Target, an SMI1/KNR4 family protein from Capnocytophaga (possibly a single domain): MNSEFGTSSKLAPAGGWREKKPKNITQRKKIVMVNELELNKTMPDITLSDISSFEKGIHYNLPNDFICFYLKQNGGYPTFNNIYVEEIDSVVKVKIFYSFLYRNFSGWTIESLYTFFVEEKSFLPSHFFPFASDMGDNLFCVNLKTQEVILVLLDIGEFDEEEVIHISSSFDEFLSMFA

Starting design, a 76-residue minibinder: MLDEMEAQLRRLKPFAKGGDPRAVVAYEAFKQRYFSFVMLLGPDGKPTDEDREVLEEMARDYNALMREVEAAEAAA

The two are predicted to dock like this:
Amino acid sequence: MNSEFGTSSKLAPAGGWREKKPKNITQRKKIVMVNELELNKTMPDITLSDISSFEKGIHYNLPNDFICFYLKQNGGYPTFNNIYVEEIDSVVKVKIFYSFLYRNFSGWTIESLYTFFVEEKSFLPSHFFPFASDMGDNLFCVNLKTQEVILVLLDIGEFDEEEVIHISSSFDEFLSMFA
Amino acid sequence: MLDEMEAQLRRLKPFAKGGDPRAVVAYEAFKQRYFSFVMLLGPDGKPTDEDREVLEEMARDYNALMREVEAAEAAA
Repeated sequence: MNSEFGTSSKLAPAGGWREKKPKNITQRKKIVMVNELELNKTMPDITLSDISSFEKGIHYNLPNDFICFYLKQNGGYPTFNNIYVEEIDSVVKVKIFYSFLYRNFSGWTIESLYTFFVEEKSFLPSHFFPFASDMGDNLFCVNLKTQEVILVLLDIGEFDEEEVIHISSSFDEFLSMFA
Repeated sequence: MLDEMEAQLRRLKPFAKGGDPRAVVAYEAFKQRYFSFVMLLGPDGKPTDEDREVLEEMARDYNALMREVEAAEAAA
């Protein structure tokens, strides 16, 4: 019994089954459901091929957890929008997750954000992938080299690492922060 | 118009980095307006007449500050 062996579980196979797969599975489903952030006003669904075309165009792969989220919800406004950020000991309000392919009310898509901020203006390095904004219009990015989620305080000129705030080590961790 | 705001920010940035308190305040306010405006307009958006009026007022205030800073430096 390994669910990590650590804990728990099990029953006789006797059968396997019984009741729903072991309570561990039910608890895992509950945990996953609690960690799934719901977005309002999501844009039309996209396919893995749409995301792969974007990845090819920027020459980076997006993290699997990010892809899984966006295949279910292509952008939108988070139902709960506060996150506590330890590095600055403050709550940050998340305004919007931008969408692939389809412009929302903001007028941006993920593709046009990357084109403007990375390719045209060089306000962000190529491995800082912007996907969301806070209420002050700072950009949440995934660092595509580390899978870290960061908040970038935008400035004019070449990017300065002092303008980066650590948010989480992964996109799934970022999603779990919403309250 | 956004290109002009960017150029003005690039010109003010060294004075703000140098610690002039008026330049710091002006730079941060103008920078916040620039990026808020960029995000509001979107990749293809164009300012409305009201947007232009706000941006022109900010540009006048910025230019007045820069003339004072430049005049003070020339007199030194």

The site combined a largely aromatic surface of the target (Y98, W108, F116, F117 and F123) with a loop running from L154 through D155 and I156 to G157. Target R103, K121 and D137 supplied further charged groups. The binder faced this site with helix 1, helix 2 and the following loop. Residues numbered up to 76 are the binder's, and higher numbers are the target's. All structures and outcomes were computed, and none was confirmed by experiment. Each design was built on and compared with the best so far, the incumbent.

The first design carried R10Y in helix 1, where the arginine had packed against target I156. With R10Y, the binder was predicted to grip the target about as well as before. The tyrosine kept I156, reached G157 and hydrogen-bonded to its backbone, but binder Y34 lost contact with I156, perhaps offsetting the gain. The starting design remained the incumbent.

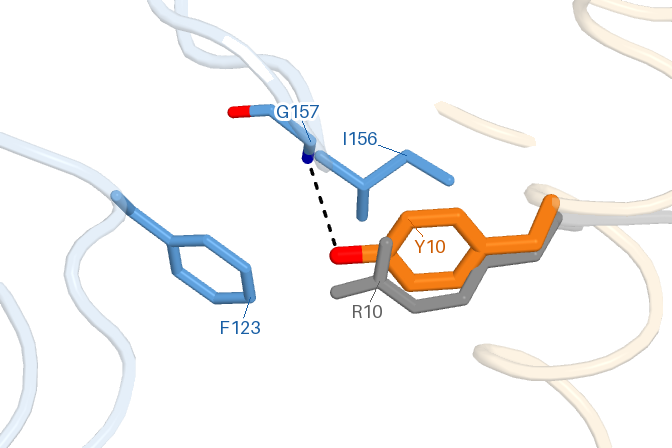
R10Y beside target F123, I156 and G157, with the old side chain in gray, the new one in orange and target residues in blue. Dashes in these pictures mark polar contacts in a single prediction; the text follows the consensus of the predictions, so the two can differ.

E6A, K13R, V38F and P43N were made together. E6 had paired with target K121 and touched I156, K13 had bonded to D155 and the I156 backbone, V38 had lain against W108 and F116, and P43 against W108 and S112. According to the prediction, this variant bound far worse than the incumbent. No reliable pose emerged, and the loss could not be assigned to one mutation.

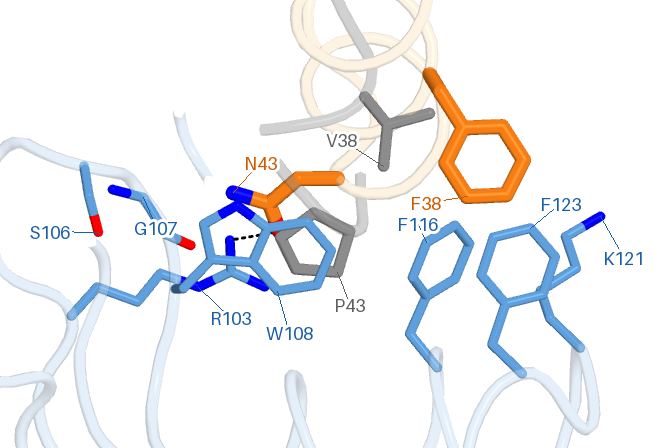
P43N and V38F near target W108, F116 and neighbouring residues.

L9F enlarged a helix 1 side chain that rested on target I156. Swapping in phenylalanine gave a weaker predicted binder, which was discarded. F9 still touched I156, so the contacts did not explain the decline, although the rigid ring may have fitted less comfortably than leucine.

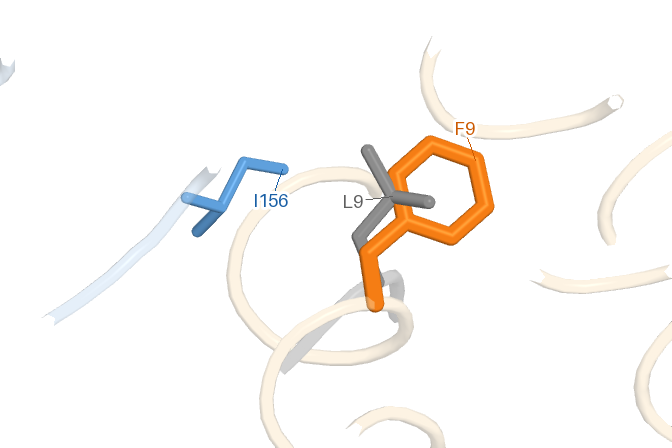
L9F beside target I156.

The next design combined E6R, K31Y, S36N and L40I. E6 and K31 had formed salt bridges with target K121 and D155, respectively, S36 had hydrogen-bonded to D137, and L40 had grazed S106. Together the mutations greatly hurt predicted binding, and the binder could not be placed with confidence. Removing two charge pairs, and setting an arginine near K121, plausibly contributed.

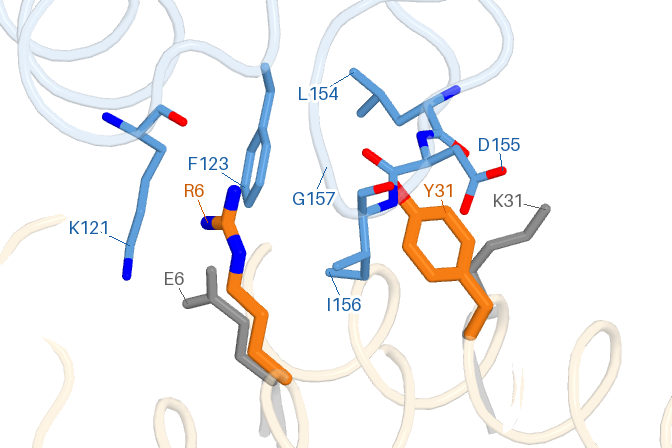
K31Y and E6R, laid onto the earlier pose, with target K121, D155 and nearby residues.

Y34R replaced a helix 2 aromatic ring that packed against target I156. With this mutation alone, the modelled grip was far worse, and no trustworthy pose remained. The position probably needed a ring or similar nonpolar bulk beside the isoleucine, where a flexible, charged side chain would be costly to bury.

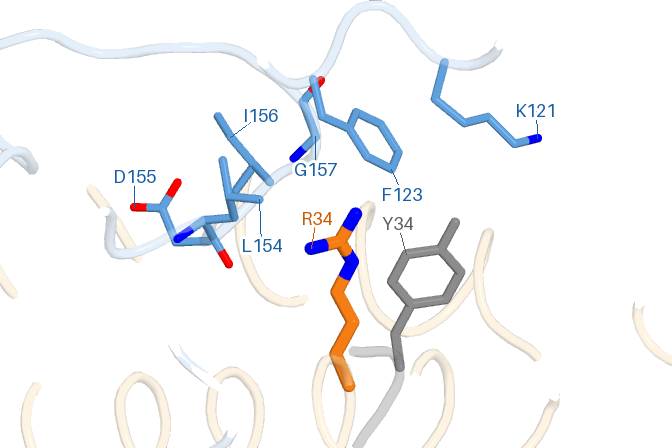
Y34R near target F123, I156 and their neighbours.

D3R, K13E, P43D and D44E altered the salt-bridge partners of target K121 (D3), D155 (K13) and R103 (D44), along with the proline against W108. The prediction had this variant binding far worse than the incumbent, without a dependable pose. The reversals at positions 3 and 13 would have set like charges together, although neither was tested alone.

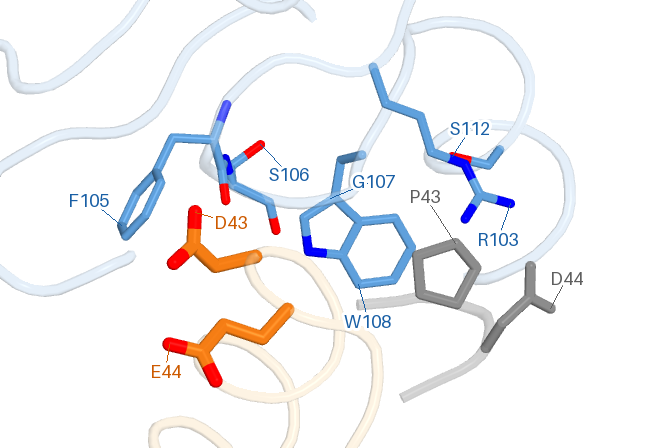
P43D and D44E, laid onto the earlier pose, near target R103, W108 and S112.

M39Y changed a helix 2 residue that touched target Y98, W108, F117 and D137 and hydrogen-bonded to W108 through its backbone. Swapping in tyrosine left predicted binding about level with the incumbent, which was retained. Y39 kept most of these contacts, added L139 and L154, and bonded to the D137 backbone. However, it gave up Y98, and binder S36 lost its bond to D137, suggesting an even trade.

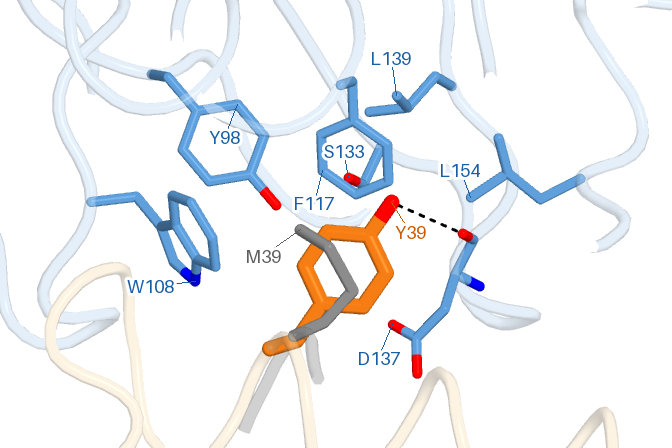
M39Y among target Y98, W108, F117, D137, L139 and L154.

Binding was next evaluated for V38L, at the valine lying against target W108 and F116. The mutation neither helped nor hurt in the prediction and was not kept. Leucine held both contacts, reached F117 and made a backbone hydrogen bond to W108. There was apparently room for a larger side chain, but little reward for filling it.

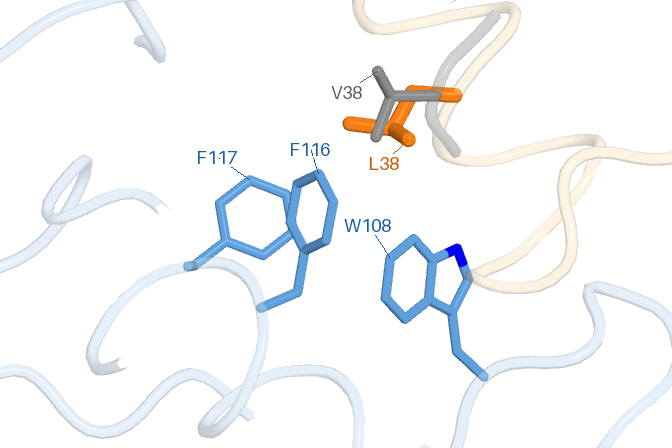
V38L with target W108, F116 and F117.

K13Y, Y34Q, L40I and P43L changed two residues that engaged target I156, together with those beside S106 and W108. With this set, the computed grip was far worse, and the binder's position was uncertain. Loss of the Y34 ring was a plausible cause, given Y34R, but the other mutations could also have mattered.

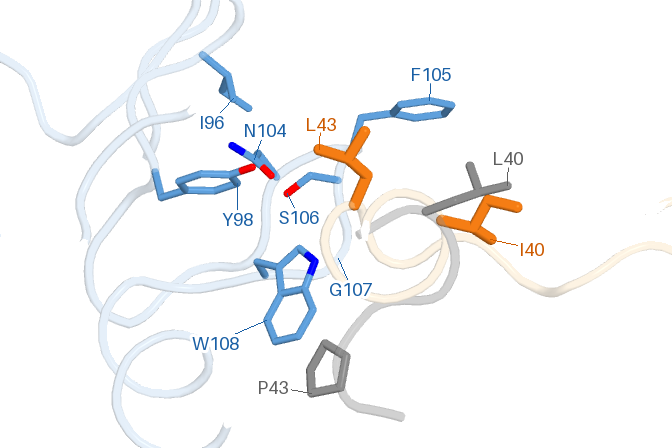
P43L and L40I, laid onto the earlier pose, near target S106, G107 and W108.

R10H returned to the helix 1 arginine that lay on target I156. According to the prediction, the variant bound much like the incumbent, which stayed in place. Histidine preserved the I156 contact. Since arginine, tyrosine and histidine performed alike, the positive charge seemed dispensable here.

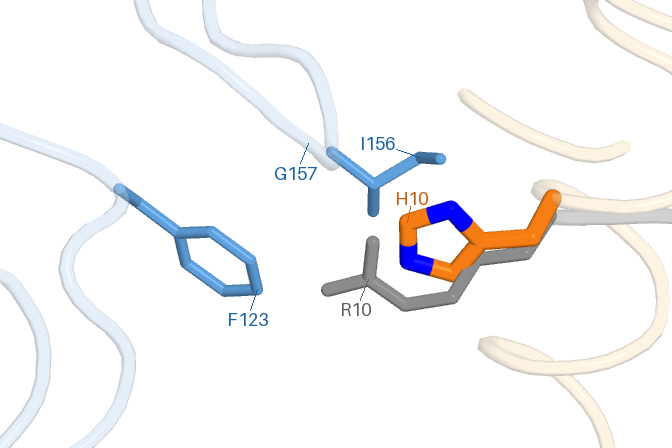
R10H beside target F123, I156 and G157.

R10H was then combined with E6N, Y27M and P43L. E6 had paired with target K121, Y27 had packed against and hydrogen-bonded to D155, and P43 had rested on W108 and S112. These substitutions produced a far weaker predicted binder with no credible pose. R10H had been tolerated alone, so suspicion fell on the two lost polar interactions and the proline.

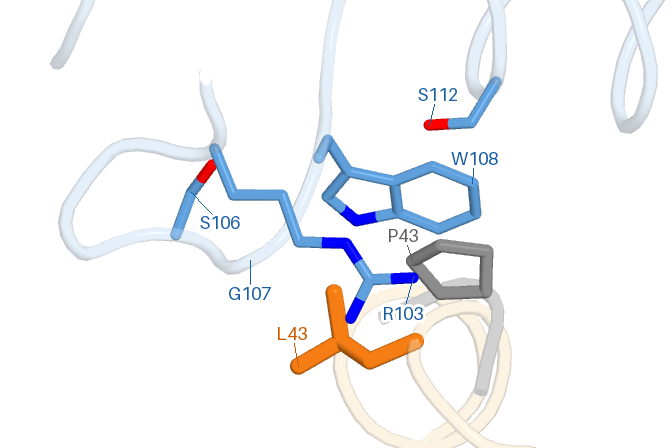
P43L near target G107, W108 and S112.

V38Q put a polar amide in place of the valine against target W108 and F116. It made no clear difference to predicted binding and was not adopted. Glutamine touched only F116, which suggested that this position's side-chain contact with W108 was not essential.

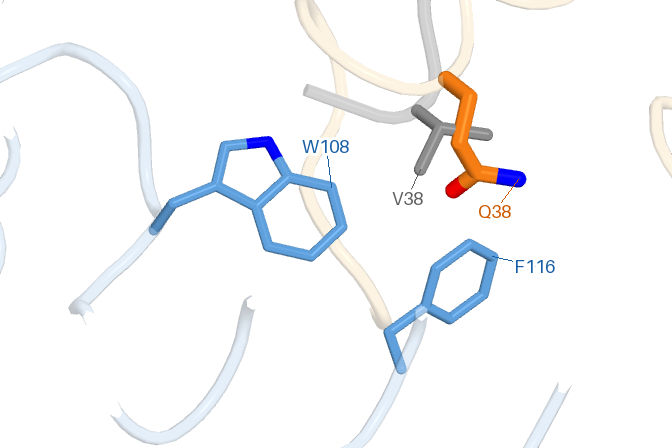
V38Q with target W108 and F116, the old binder laid onto the new pose.

Another design carried K17P, V38T, G42D and P43L. K17 had only brushed target D160, and G42 had lightly touched S106 and W108, while V38 and P43 had both packed against W108. With these mutations, the binder was expected to grip far worse, and its pose was unresolved. A proline in helix 1 and the loss of the loop's glycine and proline may have disturbed the backbone.

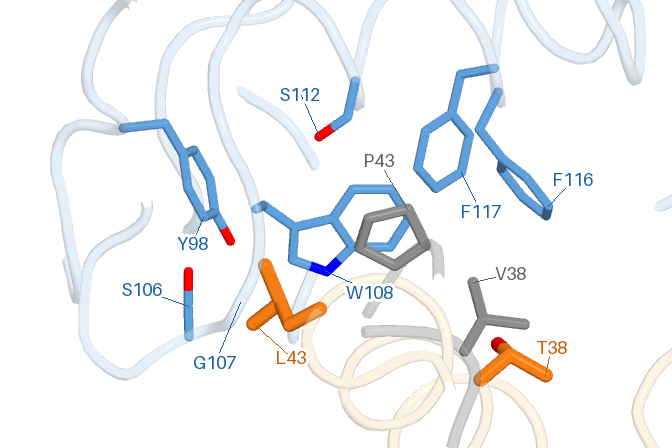
P43L and V38T, laid onto the earlier pose, near target W108, S112 and F116.

R10K, F35W, M39N and P43I changed a residue on target I156 and much of the hydrophobic face. F35 had contacted F117, F123, L154, D155 and I156, while M39 and P43 had flanked W108. In the prediction, the variant bound far worse than the incumbent and had no well-defined pose. Tryptophan may have crowded the F35 pocket, and asparagine would have offered little nonpolar surface, but neither effect was isolated.

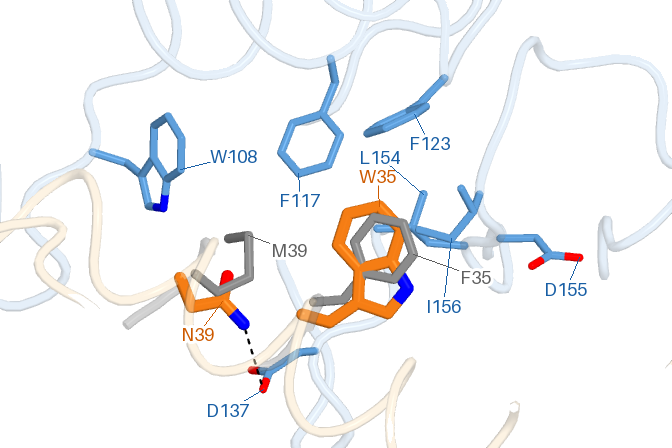
F35W and M39N among target W108, F117, F123, D137 and I156.

R10Y was revisited with L40Y, L55Y and M66R. R10 had lain on target I156 and L40 had skimmed S106, while L55 and M66, in helix 3, had no stable target contact. Swapping in all four gave a stronger predicted binder, which became the incumbent. Y10 again packed against I156 and G157 and bonded to the G157 backbone, although binder F35 lost its I156 contact. Y40 still only skimmed S106, and the helix 3 residues stayed off the target. Because R10Y alone had been neutral, the gain presumably involved at least one other mutation, in a way the contacts did not reveal.

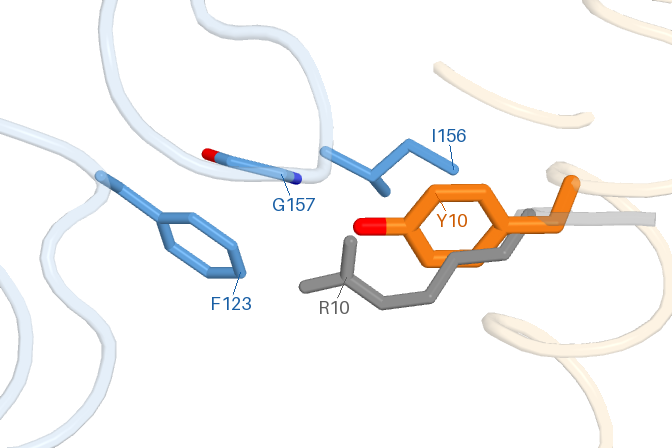
R10Y beside target F123, I156 and G157.

Binding was then evaluated for Q8L, at a helix 1 position with no consistent target contact. The mutation helped predicted binding and was carried forward. L8 made no steady contact either, and binder K13 lost its salt bridge to target D155, so the interface offered no explanation. Leucine may have stabilized the helix or its packing within the binder.

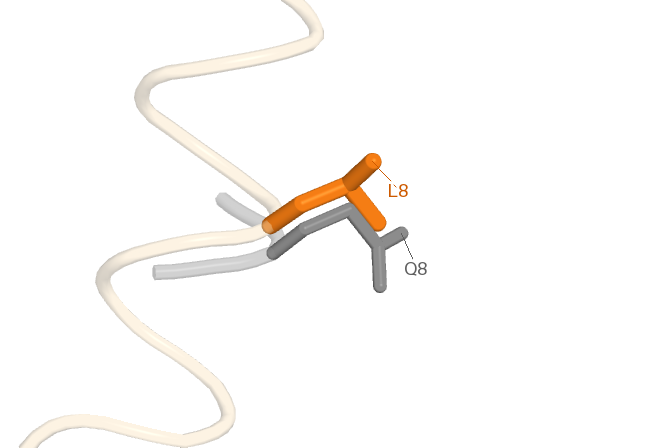
Q8L, with no target residue close enough to be drawn.

K17R, Y27W, M39I and P43H followed. In the new incumbent, K17 paired with target D155 and E163, Y27 bonded to D155, M39 touched Y98, W108, F117 and D137, and P43 lay on G107, W108 and S112. With these mutations, the modelled grip was far worse, and the design was discarded. R17 made no lasting contact, W27 exchanged D155 for I156, I39 lost its packing on Y98 and W108, and H43 exchanged G107 for F116. Binder K13, F35 and V38 also lost packing on I156, F117 and W108, respectively, suggesting that both patches had loosened.

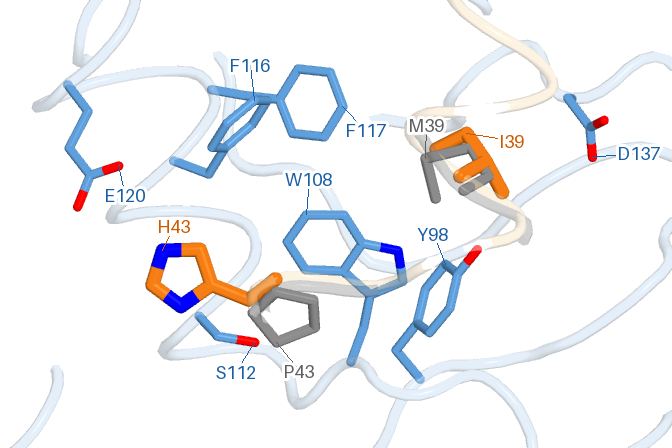
M39I and P43H near target Y98, W108, F116 and F117.

Y62H changed a helix 3 residue with no regular target contact. According to the prediction, the variant bound about as well as the incumbent and did not displace it. H62 likewise stayed clear of the target. Binder K13 regained its D155 salt bridge but lost packing on I156, while K17 lost its pairing with D155, shifts that may have cancelled.

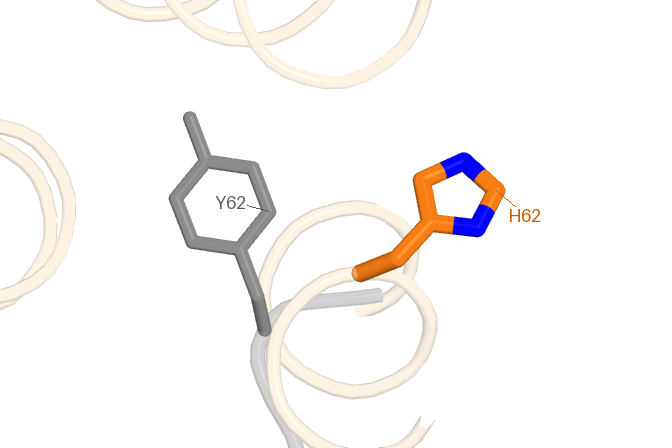
Y62H, the old binder laid onto the new pose, with no target residue close enough to be drawn.

The best design overall carried Q8L, R10Y, L40Y, L55Y and M66R. It had a confidently modelled interface and was predicted to bind far better than the starting design.

Final sequence: MLDEMEALLYRLKPFAKGGDPRAVVAYEAFKQRYFSFVMYLGPDGKPTDEDREVYEEMARDYNALRREVEAAEAAA

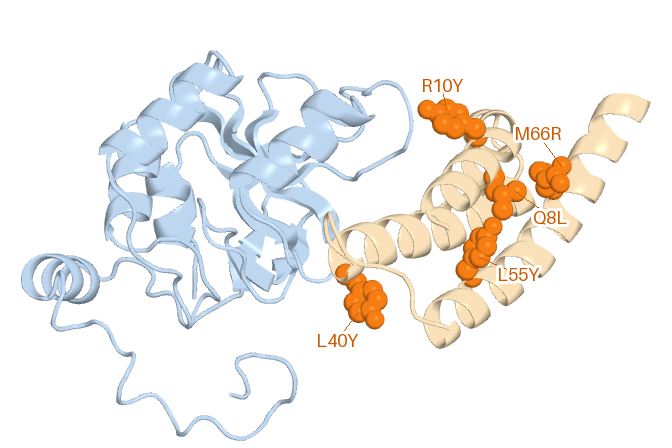
The final complex, with the target in pale blue, the binder in pale orange and side chains that differ from the start as orange spheres.

The predictions favored a binder that covered two hydrophobic patches. Around target I156 and F123, these were L9, Y34 and F35, joined by Y10 against G157. Around W108 and F117, position 39 accepted methionine or tyrosine, and position 38 accepted valine, leucine or glutamine. The best design also kept complementary polar residues: K17, Y27 and K31 at D155, K13 at the I156 backbone, E6 at K121 and D44 at R103. Their individual value was not established.

The predictions argued most directly against arginine at position 34 and phenylalanine at position 9. They also suggested keeping P43, since every design that replaced it fared far worse, although always alongside other mutations. Extra contacts alone brought no clear gain. The predicted improvements came when the central contact residues were preserved, and both included mutations away from the interface.